Target, glutamyl-tRNA amidotransferase: MIKTIKADLVTAMKEKNELKKSVLRMLIALLEKEKVEFKLETIDQLTKEQIITVIARMSKALDKEIEEYQKVNRTTEVQESEKLILGEYLPKQLTDEEIARYVVEIAESTKESGGKIGQAMQEISRQLRGKADMKKVSEMMKKRF

Starting design, a 63-residue minibinder: MSKEELRKIFDEIQVALDKLIDGHFDYADEHGLHGNPESKQVANLLLEIQIAKARTQLRVMTQ

In silico complex, binder last:
């Protein structure tokens, strides 16, 4: 996975793709930081799950930036494009219909055991890890409670 | 030095690096050198410089 990310950065350099260069440079820098936190010698030693965690963290930061720009009526096209670039390295994302099915099932199960939205969100986050936009999931879950 | 001044310096470094990168690949395109081993070695060194700059910036800005 790291070899692919590095190869994609070289391709972006060759193609003069400024946004993709910026995103992949930042991703690699954050992977270098993650390597240090796990006391590894090279980023090639990071597991797929560790890399996905870093990418999901970046994507969540972009979600916050999009929300802030929307509050002041600024365009978010750049941030949305950055999320799409990062998404190429994530596992296949669930469709809205698939997400809705998980939301309904987990909300009903949680309510039957006397749980509230917090318990439902904890469980659906566990099942959908890296596979769904959790802001969208949260909005759907709120409608079921 | 303020973090704003540091960020500006790192932005200036990135502009210079991008000029060097663009120049290398423009030269390689012009002369058909994409399969050439020496050209590939330079591309890899440019990649390493990009990573080193980004790592340095991240550590300096968060210390």

The site on the target is mostly helical, with the nonpolar L9, V10, M13, I28 and A29 among charged residues such as K6, K14, K16, R25, E32 and K33. The binder meets it with two helices joined by a loop. All structures and binding outcomes here are in silico predictions, not measurements. Each mutant is built on the current lead, initially the starting design.

The F25Y/A54V mutant is predicted to bind more weakly than the current lead. Binder F25, in helix 1, rests against target M13 and K14, while A54, in helix 2, grazes target R25 and A29. Both side chains grow, but the mutant cannot be placed reliably, and neither mutation can be singled out.

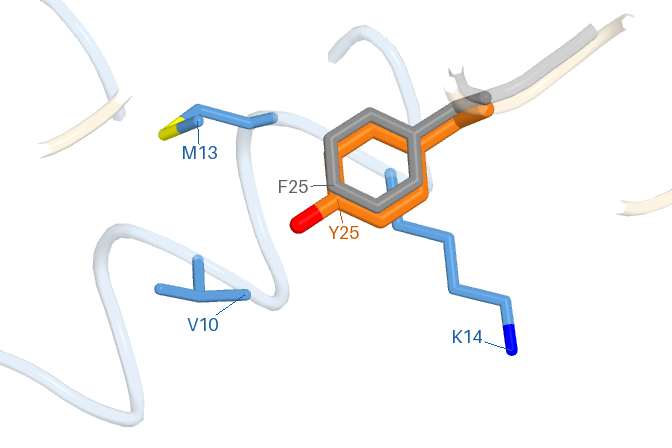
F25Y laid onto the earlier pose, with the old side chain gray, the new one orange, and target V10, M13 and K14 blue. These views use one predicted model apiece and draw its polar contacts as dashes; the description keeps to bonds found in a majority of the models.

Next is the binder carrying Q50H and R55Y, which underperforms the current lead in predicted binding. On helix 2, Q50 lies against target R25, and R55 forms a salt bridge with target E32. Rings replace two flexible side chains, and their contacts remain uncertain.

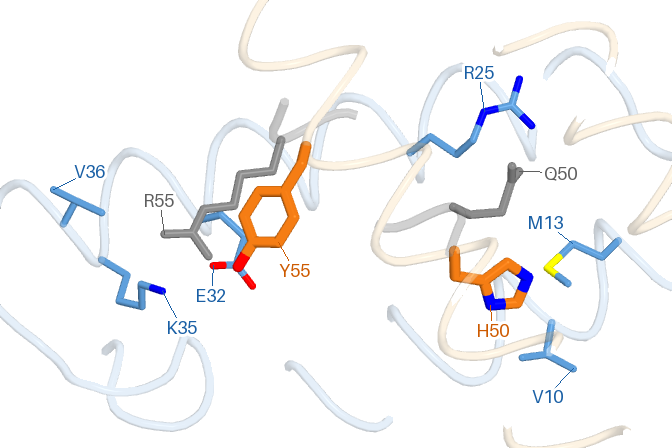
Q50H and R55Y on the earlier pose, with target M13, R25, E32 and V36.

The I51H mutant is compared with the current lead, and its predicted binding is worse. Binder I51, in helix 2, sits against target I28. No dependable pose emerges, but a polar imidazole is probably a poor partner for that aliphatic surface.

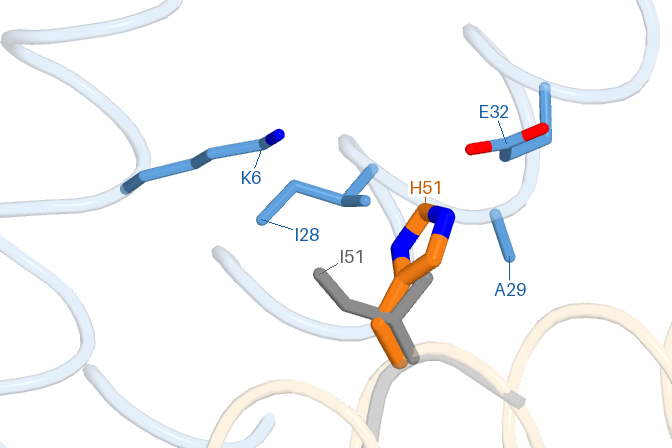
I51H on the earlier pose, with target K6, I28, A29 and E32.

All told, the F25W mutant is expected to bind more weakly. The phenyl ring it replaces covers target M13 and K14. Tryptophan keeps the aromatic character, so the larger size or different shape of the indole may be the problem, though its placement is unresolved.

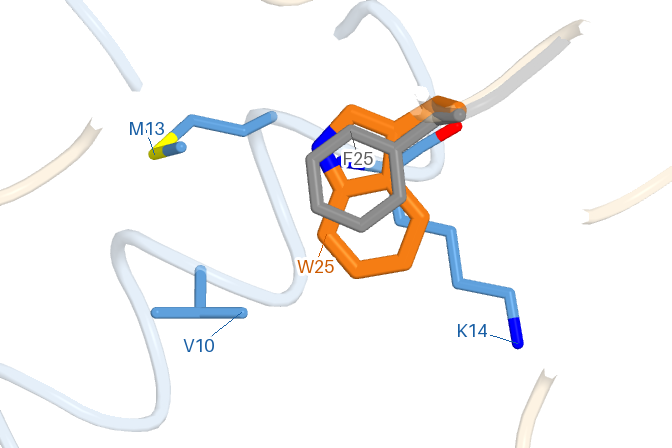
F25W on the earlier pose, with target V10, M13 and K14.

With L46F and R55S, both in helix 2, the binder falls short of the current lead in modelled binding. L46 only brushes target M13, and serine cannot reproduce the ion pair between R55 and target E32. Without a settled pose, the contacts do not show which mutation matters.

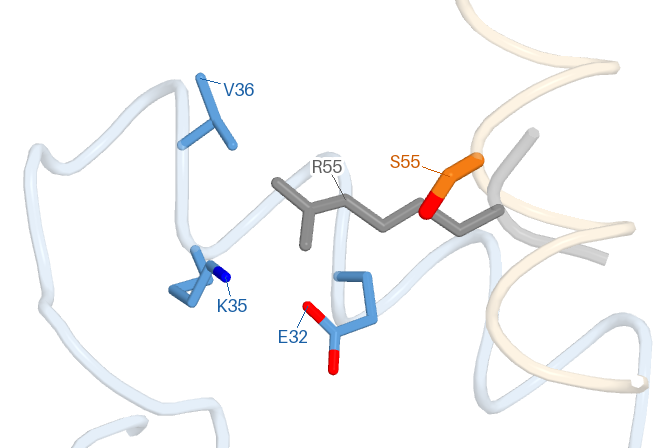
R55S on the earlier pose, with target E32, K35 and V36.

Set against the current lead, the D18M/I21L mutant is predicted to bind worse. In helix 1, D18 forms salt bridges with target K21 and R25, despite sitting near the like-charged target E18, and I21 touches target M13. Losing the charge or moving the branch of the nonpolar side chain could each contribute, but the new contacts are unknown.

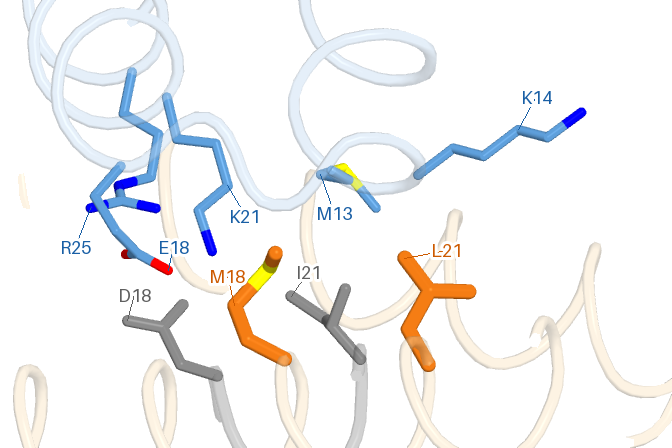
D18M and I21L on the earlier pose, with target M13, E18, K21 and R25.

The F25D/I51R mutant is computed to bind more weakly and has no reliable pose. It puts charges where binder F25 meets target M13 and K14 and where binder I51 meets target I28. The likely cost is nonpolar packing, in keeping with the single mutants at these positions.

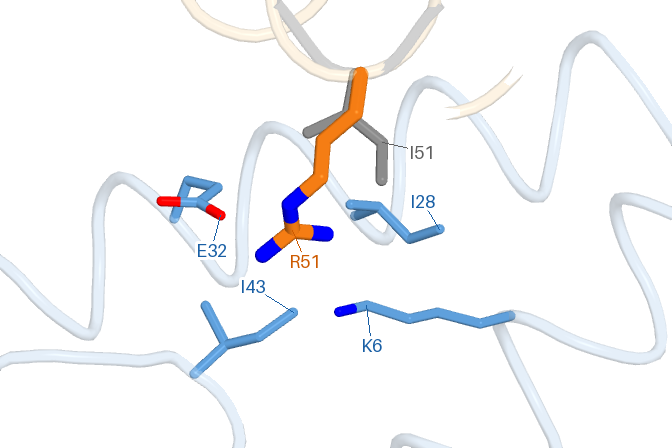
I51R on the earlier pose, with target K6, I28, E32 and I43.

The binder carrying R55A outperforms the current lead in predicted binding and takes its place. A55 still touches target E32, but the salt bridge is gone, as is the contact between binder H34 and target K14. These losses do not explain the gain. A small, helix-favoring residue may simply suit this spot, and the ion pair appears dispensable.

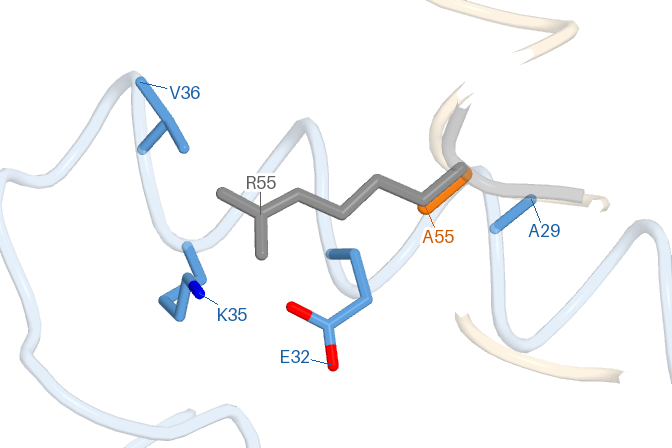
R55A with target A29, E32, K35 and V36.

The E48Y/Q50E mutant is weighed against the current lead, which now includes R55A, and its predicted binding is far worse. In helix 2, E48 skims target K6 and Q50 leans on target R25. A glutamate at 50 could in principle pair with that arginine, but no trustworthy pose supports this or explains the drop.

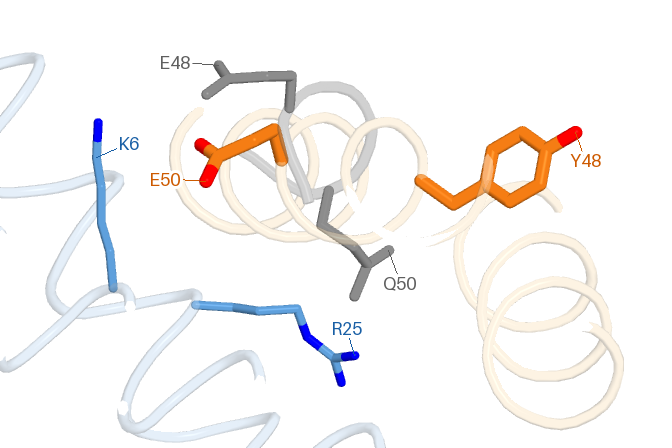
Q50E and E48Y on the earlier pose, with target K6 and R25.

The R59F mutant is predicted to bind far more weakly. Binder R59, late in helix 2, has no persistent contact with the target, and the phenylalanine cannot be located with confidence. The contacts therefore offer no explanation.

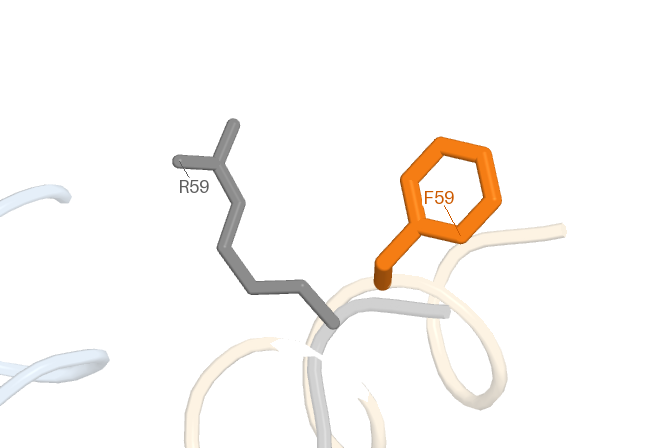
R59F on the earlier pose, with no target residue near enough to draw.

Carrying D22N and E48H, the binder falls far below the current lead in computed binding. D22, in helix 1, lies against target K16 and near the like-charged target E18, while E48 is at the edge of target K6. Removing two acids beside a lysine-rich surface may be costly, although the mutant's arrangement is uncertain.

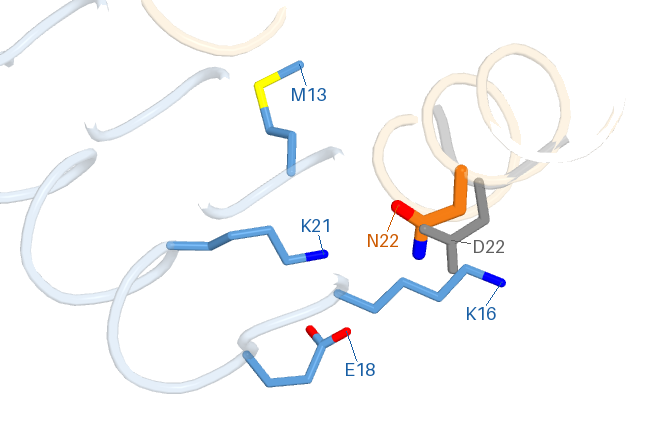
D22N on the earlier pose, with target M13, K16, E18 and K21.

Judged against the current lead, the D22Y/L47V mutant has far worse predicted binding and no well-defined pose. Binder L47, in helix 2, nestles against target L9 and V10, which the shorter valine may struggle to reach. D22Y also removes the acid beside target K16, so the two effects cannot be separated.

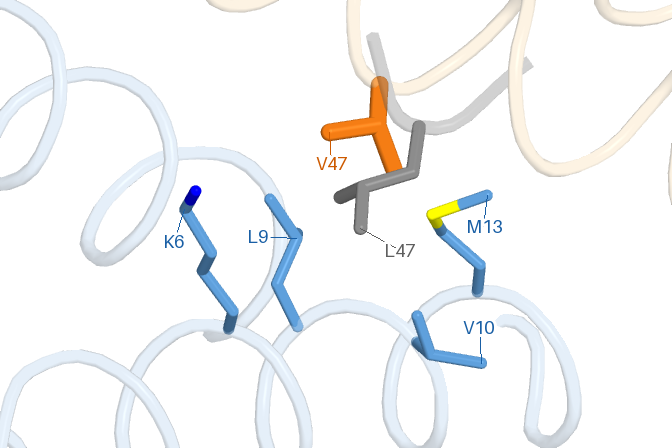
L47V on the earlier pose, with target K6, L9, V10 and M13.

All told, the H34D/R59F mutant is predicted to bind more strongly, and both mutations join the current lead. Neither old side chain holds a lasting target contact. Now D34, in the binder's loop, forms a salt bridge with target K14, and F59 lies across target E32, K33 and V36, where the valine and the carbon stretches of the charged side chains can support a ring. Since R59F alone fares far worse, H34D makes the difference in this background, perhaps by securing a pose in which F59 can pack. H34D is not tested alone.

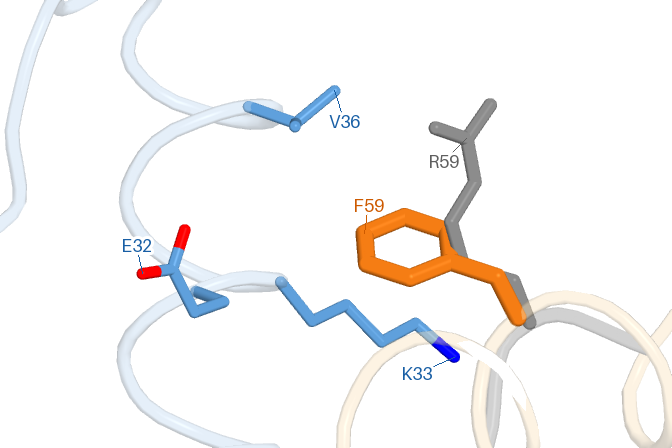
R59F with target E32, K33 and V36.

Next is the binder carrying L47M and A54D, which surpasses the current lead in modelled binding and replaces it. The flexible M47 keeps leucine's contacts with target L9 and V10 and also reaches K6 and M13. D54 rests on target R25, as the alanine does in the preceding lead, and adds a salt bridge. Either mutation or both could account for the gain.

Nearby, binder Q14 gains a hydrogen bond to target R25, and binder Q50 reaches target M13. Binder K53 comes close to the like-charged R25, while binder D18 loses both its bridge to target K21 and its proximity to target E18.

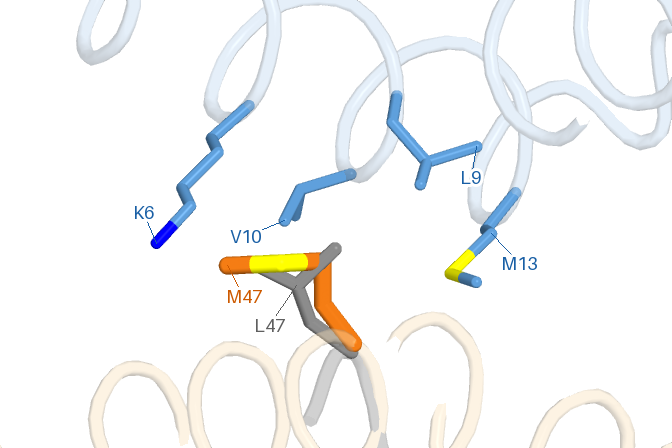
L47M with target K6, L9, V10 and M13.

The D22Y/D54Y mutant is compared with the current lead, and its predicted binding is far worse. Binder D22 by now only grazes target K16, whereas Y22 lies on target M13 and hydrogen bonds to its backbone and to target K21. Y54 stays against target R25 but trades the salt bridge for a hydrogen bond. Binder K53 is no longer close to R25, and F59 loses target E32. The new hydrogen bonds apparently fail to offset the lost charges or added bulk.

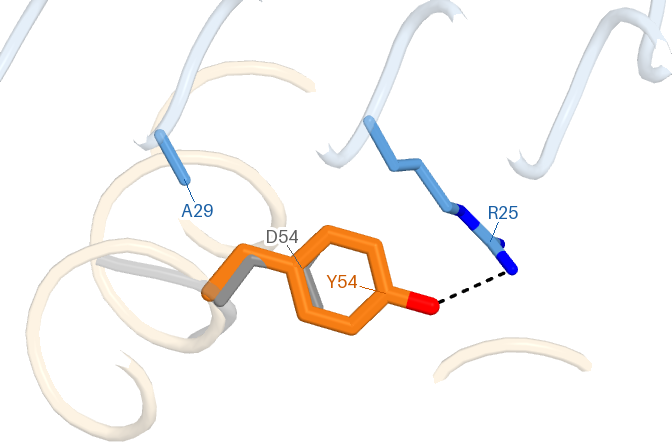
D54Y with target R25 and A29.

The Q14P/E48Y mutant is expected to bind far more weakly and cannot be positioned reliably. In the current lead, Q14 hydrogen bonds to target R25 and E48 forms a salt bridge with target K6. Neither replacement can keep the same interaction, and proline may also distort helix 1.

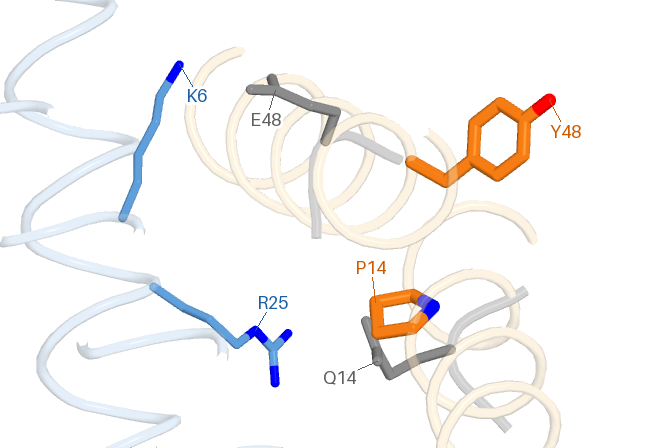
Q14P and E48Y on the earlier pose, with target K6 and R25.

The best design overall carries H34D, L47M, A54D, R55A and R59F. It has a confidently modelled interface and is predicted to bind far better than the starting design.

Final sequence: MSKEELRKIFDEIQVALDKLIDGHFDYADEHGLDGNPESKQVANLLMEIQIAKDATQLFVMTQ

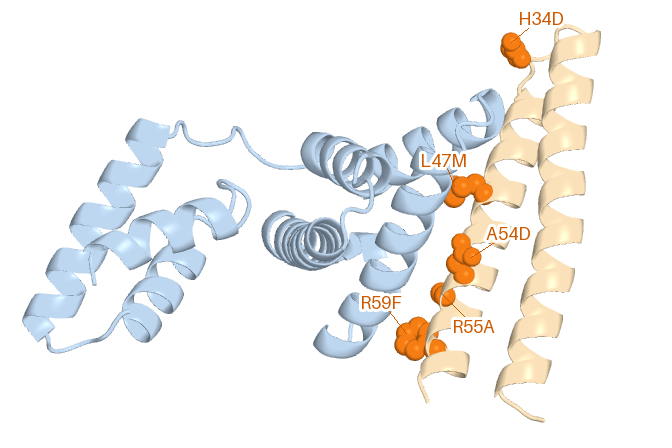
The final complex, with the target pale blue, the binder pale orange, and side chains that differ from the start as orange spheres.

For this target, the predictions favor a nonpolar core bordered by acids. Binder I21, F25, M47 and I51 cover the patch formed by target L9, V10, M13 and I28. Phenylalanine is preferred to tryptophan at 25 and isoleucine to histidine at 51, while a long, flexible side chain fits at 47. Farther along helix 2, a small A55 meets target E32, L58 covers target A29, L30 and K33, and F59 extends to target V36, though it is favored only alongside D34. The binder's acids D26, D34, E48 and D54 pair with target K16, K14, K6 and R25 respectively, and the polar Q14 and Q50 also engage R25.

The predictions argue against extra bulk at 25, polar or charged residues in the core, and proline within helix 1. Every mutant that replaces an acid at 18, 22, 48 or 54 also fares worse, though always as one of a pair of mutations, so the evidence supports keeping negative charge toward this basic site more firmly than it supports any single acid.